# Editing a minibinder against an AhpD family alkylhydroperoxidase

The target is an AhpD family alkylhydroperoxidase from Chitinophaga.

Target sequence: MHTFCIPTKEDVSPLNKKYFDYFNDKLGIMPNLYAMLALSDTALDTYVRLQSRKQLLTIEEKEVISLVVGAFNESAYCLQSHAMIASLNGFSEQQIGQIKAGTAAFDLKYDTLARLTHSMMLNRCKPEESTLDQFFAMGYTNAHLVDVVLCIGANMISNMLTRTMNVPLDNPPEISI

Starting binder sequence: MLSKKEKRAEYLLSRAFSYRLMGRAAEILASNGGDAEKAEKDYQKAFKEYKKEYLELLKEIRK

Here is the predicted structure of the unmutated complex.
Amino acid sequence: MHTFCIPTKEDVSPLNKKYFDYFNDKLGIMPNLYAMLALSDTALDTYVRLQSRKQLLTIEEKEVISLVVGAFNESAYCLQSHAMIASLNGFSEQQIGQIKAGTAAFDLKYDTLARLTHSMMLNRCKPEESTLDQFFAMGYTNAHLVDVVLCIGANMISNMLTRTMNVPLDNPPEISI
Amino acid sequence: MLSKKEKRAEYLLSRAFSYRLMGRAAEILASNGGDAEKAEKDYQKAFKEYKKEYLELLKEIRK
Repeated sequence: MHTFCIPTKEDVSPLNKKYFDYFNDKLGIMPNLYAMLALSDTALDTYVRLQSRKQLLTIEEKEVISLVVGAFNESAYCLQSHAMIASLNGFSEQQIGQIKAGTAAFDLKYDTLARLTHSMMLNRCKPEESTLDQFFAMGYTNAHLVDVVLCIGANMISNMLTRTMNVPLDNPPEISI
Repeated sequence: MLSKKEKRAEYLLSRAFSYRLMGRAAEILASNGGDAEKAEKDYQKAFKEYKKEYLELLKEIRK
């Protein structure tokens, strides 16, 4: 059985040291996912840029996708953060539960995204044609589909890393006001 | 005096804003080439915006 140690600032590249210093200065904590990505000289910066790129999906749409993927892959780490962010962005506990199960019957647009995402996960990337038909019928474009795929991909990265390396949950300090 | 329910709601709100701030802070640093000094202005703007929202939601919890 492999045991994975969370790296410290002393163990990482100069670029990763900047991320450690920044998060410790601004938040009092280096998130464990980010620390594990910092085992690679370039992975953390690349991951952050992937997540922060200009794209067509709203925060709410991205959280729908992230909750479906995280629940499907059973990543406790990723589900904790995405459930908190989704709650902040107006989703109720009951709605989050639906989304985790691959649907969002309370809102046709979120339901379309949840079903498409879940179908891609279930069918090893090739969704049921009906979920794609509904996605385009909602007015989404091919560019939106690419952004959905990248969102799923980013969640696969974090889900796989956190589950494979047993990344512990974070315990961030309370925001000081 | 805060009730047990109110203390839990405040805890969850604080955690949610911490997660949101972590993500945004990462974006800002990356957008500035990993240069924390260049990132400072953008970070402080984002922090002020998030703090304002956090305080408004906290008021609603406390009624």

All structures and outcomes here were computed, so they reflect predictions about the interface and not measured affinities.

## 1. Tyr19→Phe + Tyr43→Ser

This pair of edits was computed to be unfavorable. Binder Tyr19, in the first helix, had hydrogen-bonded to target Gln80 and packed against Gln80, Ser81, Met84 and Ile85. Binder Tyr43, in the second helix, had rested on target Lys26 and hydrogen-bonded to its backbone. Phenylalanine lacks the hydroxyl, and serine has little of tyrosine's reach. The variant could not be placed reliably, and either edit may have been responsible. The starting design was kept.

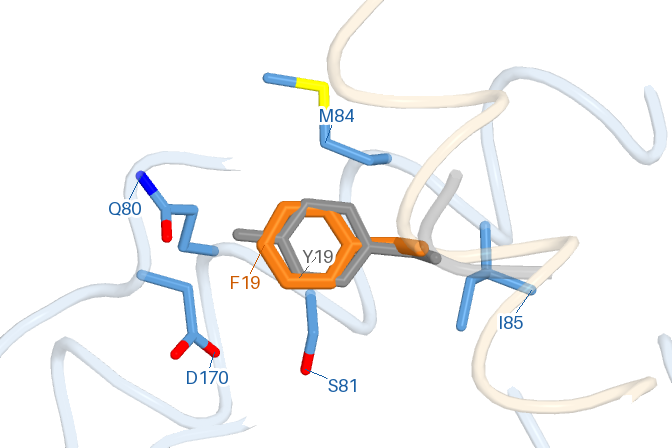
Tyr19→Phe beside target Gln80, Ser81, Met84, Ile85 and Asp170, with the old side chain gray, the new one orange and target residues blue. Only one of the repeated predictions is pictured each time, with dashes for its possible hydrogen bonds; the text follows the consensus of the predictions, so the two can differ.

## 2. Gly34→Asp

Predicted affinity fell sharply, and the edit was dropped. Binder Gly34, in the loop between the helices, had only grazed target Lys18, and the aspartate variant found no convincing binding position. So faint a contact cannot explain the loss. The turn may need backbone angles that glycine adopts most easily.

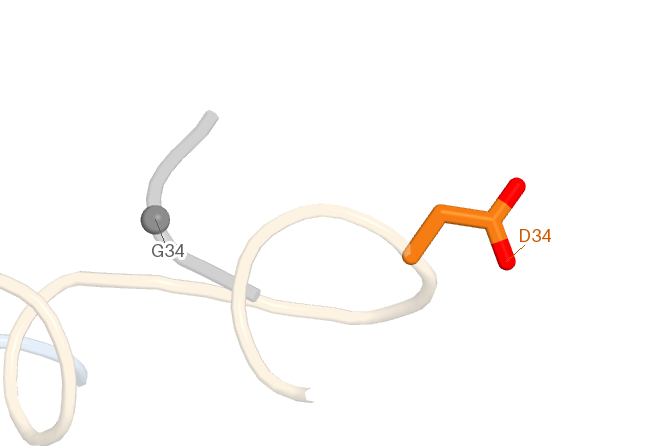
Gly34→Asp laid onto the earlier design's pose, with no target residue near enough to draw.

## 3. Leu29→Phe

This design ranked higher and became the best design so far. Binder Leu29, late in the first helix, had packed against target Tyr19 and Tyr22. Phenylalanine kept both and also reached target Lys18, although binder Ala25 eased away from Tyr22. A broad, flat ring probably covered this aromatic patch more fully than leucine could.

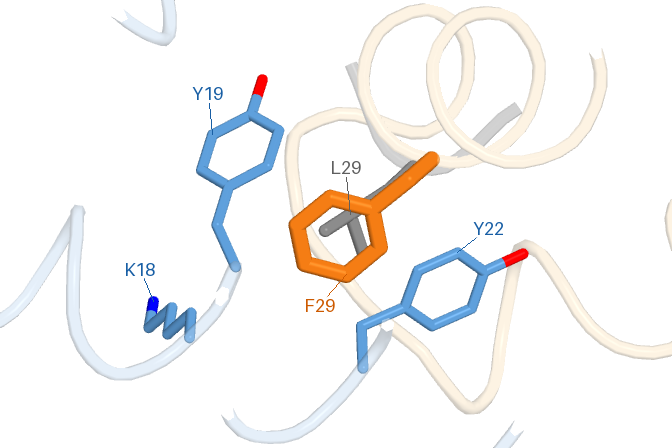
Leu29→Phe with target Lys18, Tyr19 and Tyr22.

## 4. Gly33→Tyr

The calculation strongly disfavored this edit, which was discarded. Binder Gly33, another loop residue, had brushed target Arg49. With tyrosine there, the binder's placement became uncertain. The ring may have crowded the target, or the loop may have depended on glycine's flexibility.

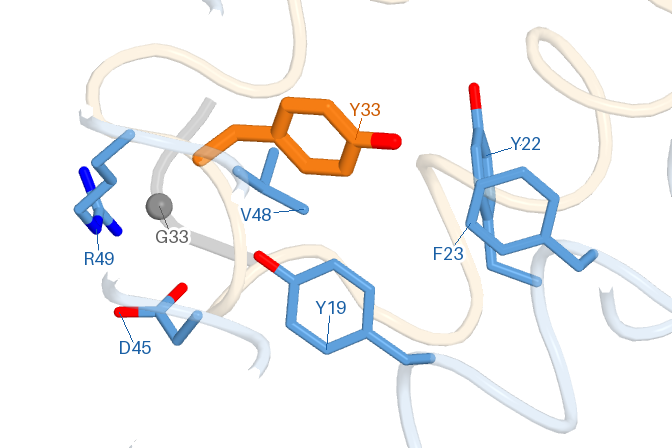
Gly33→Tyr laid onto the earlier design's pose, with target Tyr19, Tyr22, Phe23, Asp45, Val48 and Arg49.

## 5. Phe17→Tyr

The ranking was essentially unchanged, so phenylalanine stayed. In the first helix, binder Phe17 had packed against target Leu88 and Ile175. Tyrosine held on to Leu88 but lost Ile175, which binder Tyr54 picked up. The added hydroxyl gained no hydrogen bond to the target, and the exchange of nonpolar contacts may have evened out.

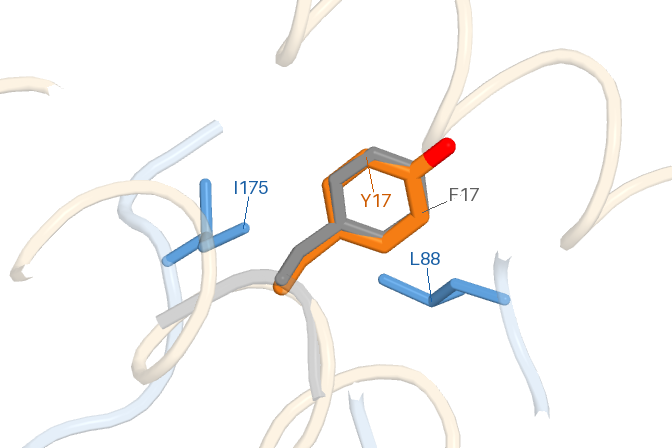
Phe17→Tyr with target Leu88 and Ile175.

## 6. Ala36→Leu

By the model, this design was much less likely to bind, and it was set aside. Binder Ala36, early in the second helix, had packed on target Tyr22, and leucine did too. Binder Ala25 even gained packing and a backbone hydrogen bond with that tyrosine. However, binder Glu40 now lay near the like charge of target Asp25. That repulsion, or a poor fit for a larger nonpolar group, may have contributed, but the contacts hardly account for so large a drop.

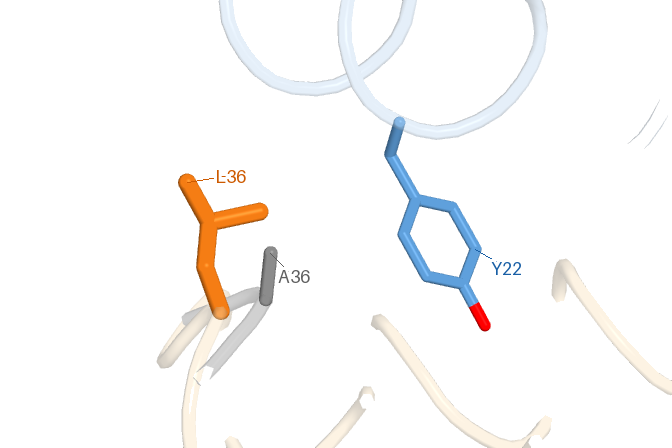
Ala36→Leu with target Tyr22.

## 7. Ala36→Val

Valine also ranked lower than the best design so far, though less severely, and was not kept. It made no lasting contact with the target, giving up alanine's packing on target Tyr22, while binder Ala25 again packed and hydrogen-bonded there. Valine's branching close to the backbone suits helices poorly, which may have added to the cost. Extra nonpolar bulk had helped in neither form.

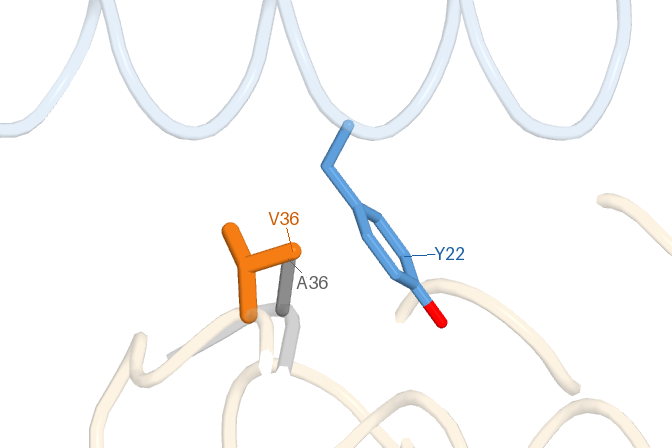
Ala36→Val with target Tyr22.

## 8. Phe29→Tyr

Predicted affinity fell, and Phe29 was retained. Tyrosine still packed against target Tyr19 and Tyr22 but lost Lys18. Binder Ala25 gained a backbone hydrogen bond to target Tyr22 and binder Tyr54 met target Ile175, without making up the difference. Both leucine and tyrosine missed Lys18, suggesting that phenylalanine's advantage lay in spanning the whole patch.

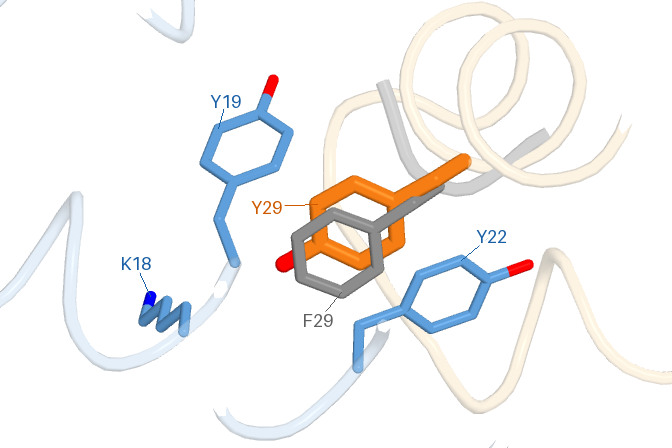
Phe29→Tyr with target Lys18, Tyr19 and Tyr22.

## 9. Gly33→Ser

This edit was computed to be highly unfavorable and was rejected. Glycine's light touch on target Arg49 gave way to a complex with no dependable arrangement, as had happened with tyrosine. Since even a small side chain was so costly, the binder's loop probably needed glycine's backbone freedom, or had no spare room at all.

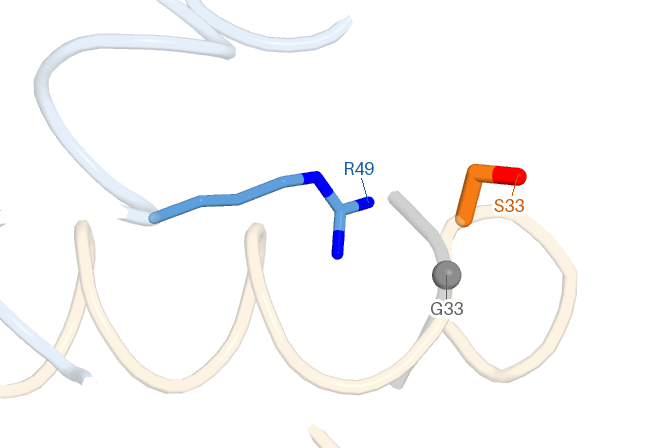
Gly33→Ser laid onto the earlier design's pose, with target Arg49.

## 10. Glu40→Val

The design ranked far lower, so glutamate stayed. Binder Glu40, on the second helix, had formed a salt bridge with target Lys26. Valine has no charge to offer the lysine, and the model no longer settled on a binding position. The ion pair may have helped anchor this helix.

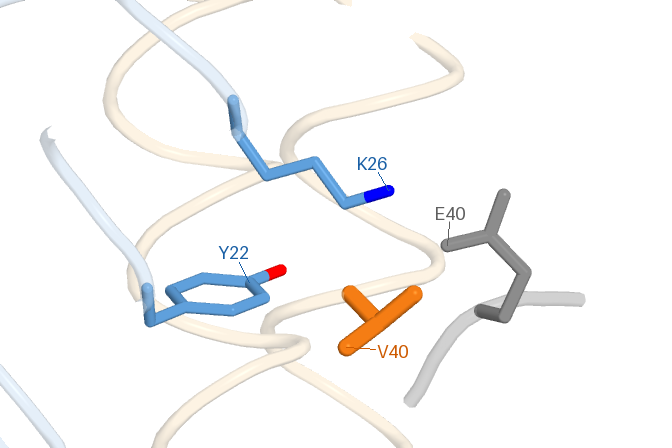
Glu40→Val laid onto the earlier design's pose, with target Tyr22 and Lys26.

## 11. Gly23→Met + Phe29→Leu

The combination was heavily disfavored by the calculation and went no further. Binder Gly23, midway along the first helix, had skimmed target Tyr34, and methionine only skimmed Tyr34 and Ile85. Leucine at 29 kept target Tyr19 and Tyr22 but lost Lys18.

Binder Leu21 and Ala25 gained packing, but binder Phe17 left target Leu88, and binder Tyr19 stopped packing on target Gln80 and Ile85. Leucine had already ranked below phenylalanine, so the reversal probably explained part of the fall. Methionine may also have nudged the helix, but it was not tested alone.

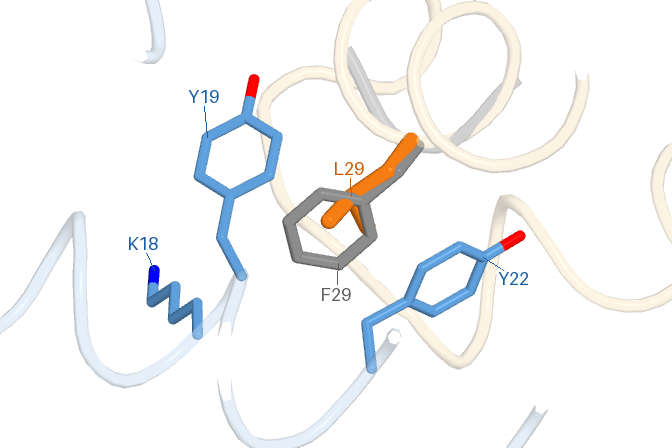
Phe29→Leu with target Lys18, Tyr19 and Tyr22.

## 12. Glu40→Asp

The calculation showed no clear preference, and Glu40 was kept. The shorter aspartate preserved the salt bridge to target Lys26 and also packed against it. Small shifts elsewhere brought binder Met22 onto target Pro172 and took binder Ala36 off target Tyr22. Set beside the valine result, this suggested that negative charge mattered more here than exact length.

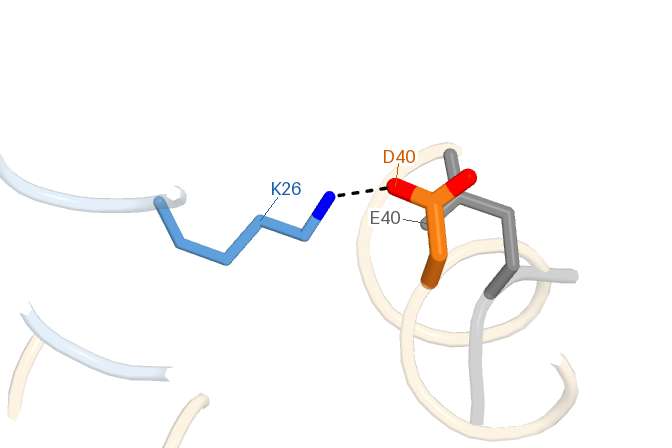
Glu40→Asp with target Lys26.

## 13. Gly23→Arg

Predicted affinity held about level, and the edit was not carried forward. Where binder Gly23 had just reached target Tyr34, arginine packed on target Ile85 and formed a salt bridge with Glu63. It also approached the positive charge of target Lys62, which may have offset those gains. The position could evidently accommodate a long side chain in the model, so size alone would not explain any harm from methionine.

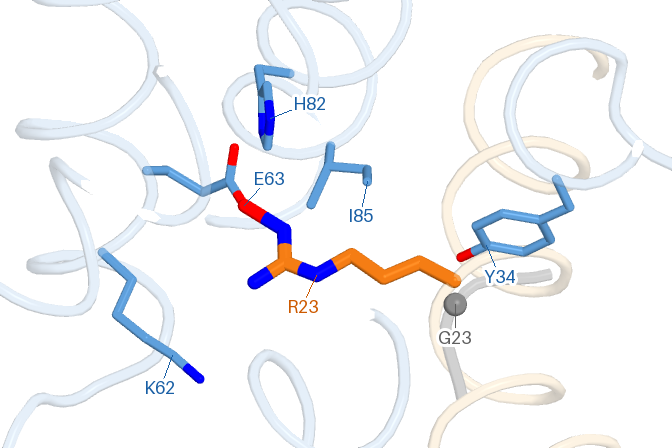
Gly23→Arg with target Tyr34, Lys62, Glu63, His82 and Ile85.

## 14. Ala25→Gly

The model judged this design less likely to bind, and alanine remained. Binder Ala25, in the first helix, had lightly touched target Tyr22, Phe23 and Leu27. Glycine no longer reached Leu27, and binder Ala36 lost its packing on target Tyr22. Removing the methyl group probably loosened the fit, and glycine also tends to destabilize helices.

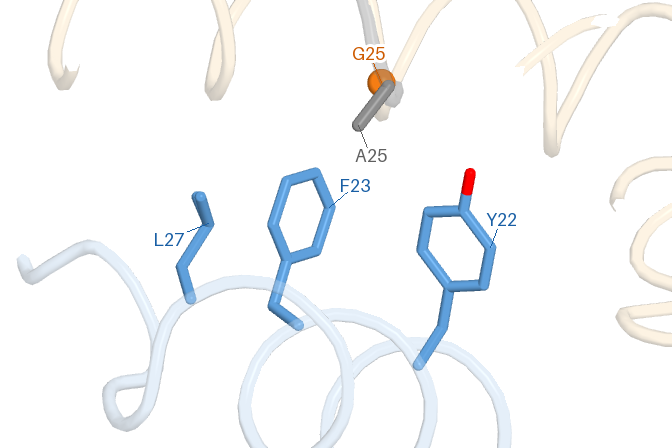
Ala25→Gly with target Tyr22, Phe23 and Leu27.

## 15. Ala30→Val

This edit was computed to be favorable, and it joined Phe29 in the best design so far. Near the end of the first helix, binder Ala30 had packed on target Val48 and Arg49, with a backbone hydrogen bond to Arg49. Valine kept the packing but lost that bond. Binder Ala25 gained packing and a backbone hydrogen bond with target Tyr22, while binder Ala36 slipped off it. Valine's extra methyl groups plausibly filled the space against Val48 and the stem of Arg49 better.

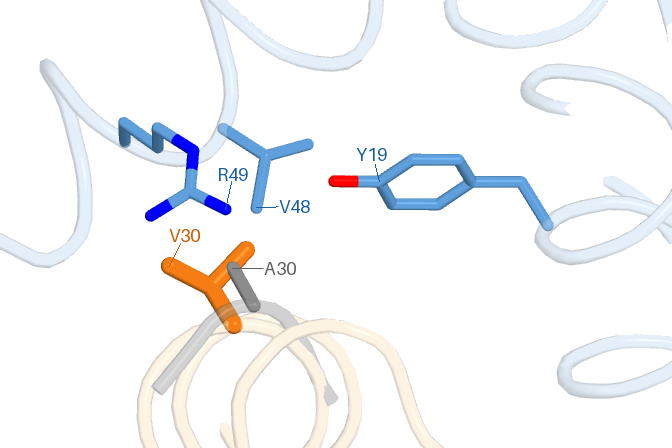
Ala30→Val with target Tyr19, Val48 and Arg49.

## 16. Glu6→Ile + Val30→Ala

Together these edits ranked lower, and neither was adopted. Binder position 6, early in the first helix, had no persistent target contact as either residue. Alanine at 30 still packed on target Val48 and Arg49 and recovered its hydrogen bond. However, binder Ser14 lost its bond to the backbone of target Ile175, and binder Ala25 lost its packing on target Tyr22. Given the previous design, removing valine was the likelier cause, though Ile6 was not tested separately.

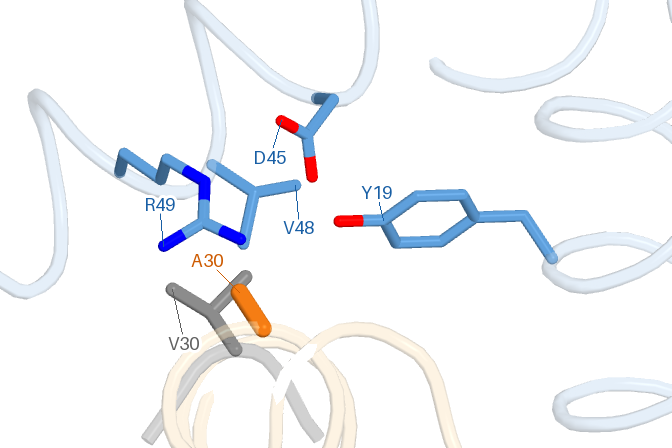
Val30→Ala with target Tyr19, Asp45, Val48 and Arg49.

## 17. Met22→Ile + Ala36→Asn

Predicted affinity rose, and both edits passed into the best design so far. Binder Met22, in the first helix, had packed on target Leu27, Pro31 and Pro172, whereas isoleucine kept only Pro31. Binder Ala36 had been only just touching target Tyr22. Asparagine packed on it and hydrogen-bonded to target Asp25 and Lys26.

Binder Ala39 also met Tyr22, while binder Ala26 lost target Phe23 and binder Glu40 drew near the like charge of target Asp25. Asparagine's amide may suit this polar edge in a way that leucine and valine could not, but the two edits were never separated, so the gain belongs to the pair.

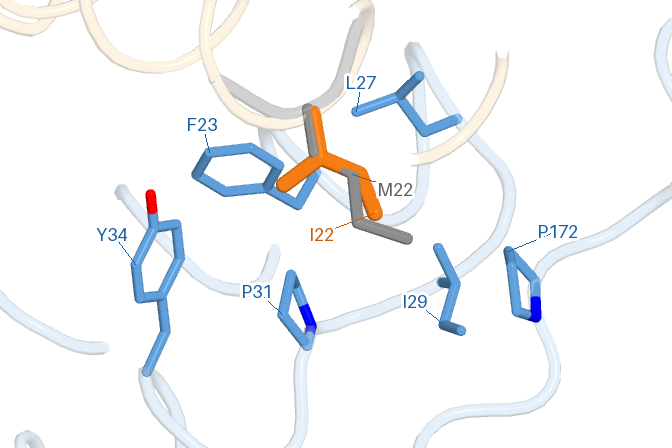
Met22→Ile with target Phe23, Leu27, Ile29, Pro31, Tyr34 and Pro172.

## 18. Glu27→His + Glu53→Leu

This design ranked about the same, and both edits were left out. Histidine at binder position 27, in the first helix, packed on target Ser52 just as glutamate had. Position 53, in the second helix, made no stable target contact before or after. Binder Arg20 gained packing on target Ile59, while binder Ala16 lost target Leu88. Neither glutamate had formed a salt bridge to the target, which may explain why replacing them was tolerated.

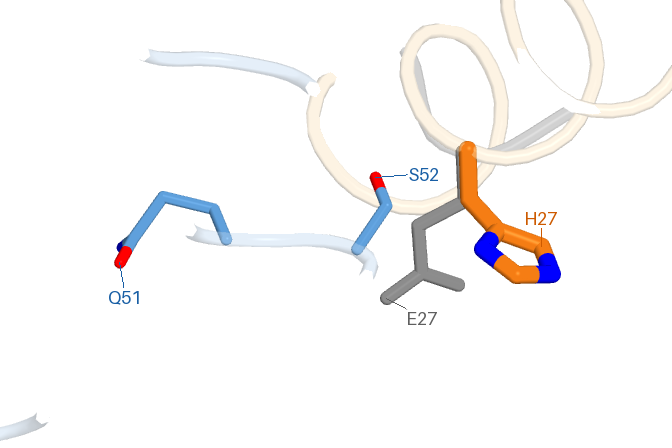
Glu27→His with target Gln51 and Ser52.

## The final design and what the target wants

The best design overall was design 17, carrying Met22→Ile + Leu29→Phe + Ala30→Val + Ala36→Asn. It ranked far higher than the start, and its interface was predicted with confidence.

Final binder sequence: MLSKKEKRAEYLLSRAFSYRLIGRAAEIFVSNGGDNEKAEKDYQKAFKEYKKEYLELLKEIRK

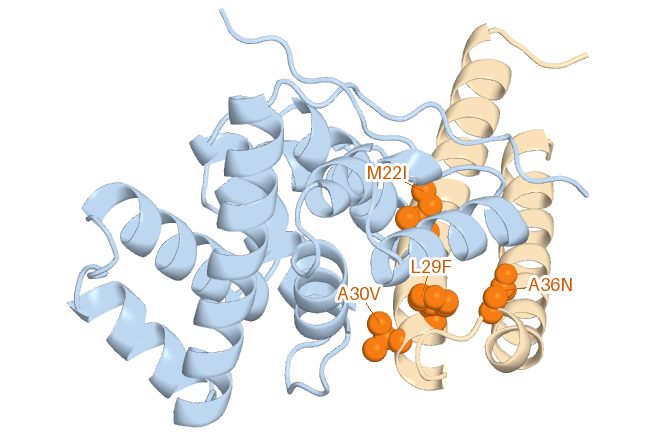
The whole final complex, with the target pale blue, the binder pale orange and the side chains that differ from the start as orange spheres.

In the modelled complex, the binder's first helix carried most of the interface. Its Arg15, Ala16, Phe17, Tyr19 and Arg20 covered the target surface around Gln80, Met84 and Leu88, and its Ser18 hydrogen-bonded to the backbone of target Pro173. From the second helix, binder Tyr43 held target Lys26, while binder Lys51, Tyr54 and Leu55 packed on target Ile177.

The predictions favor phenylalanine at binder position 29, across target Lys18, Tyr19 and Tyr22, and valine at 30, against target Val48 and Arg49. They favor alanine over glycine at 25 and an acidic residue at 40, facing target Lys26. They also favor Asn36, hydrogen-bonded to target Asp25 and Lys26, in combination with Ile22 on target Pro31.

They argue against replacing the binder's loop glycines at 33 and 34, putting larger nonpolar residues at 36, removing the charge at 40, or changing binder Tyr19 and Tyr43 together. An added hydroxyl on the ring at 17 or 29, or a new salt bridge with a like charge close by, brought no predicted benefit.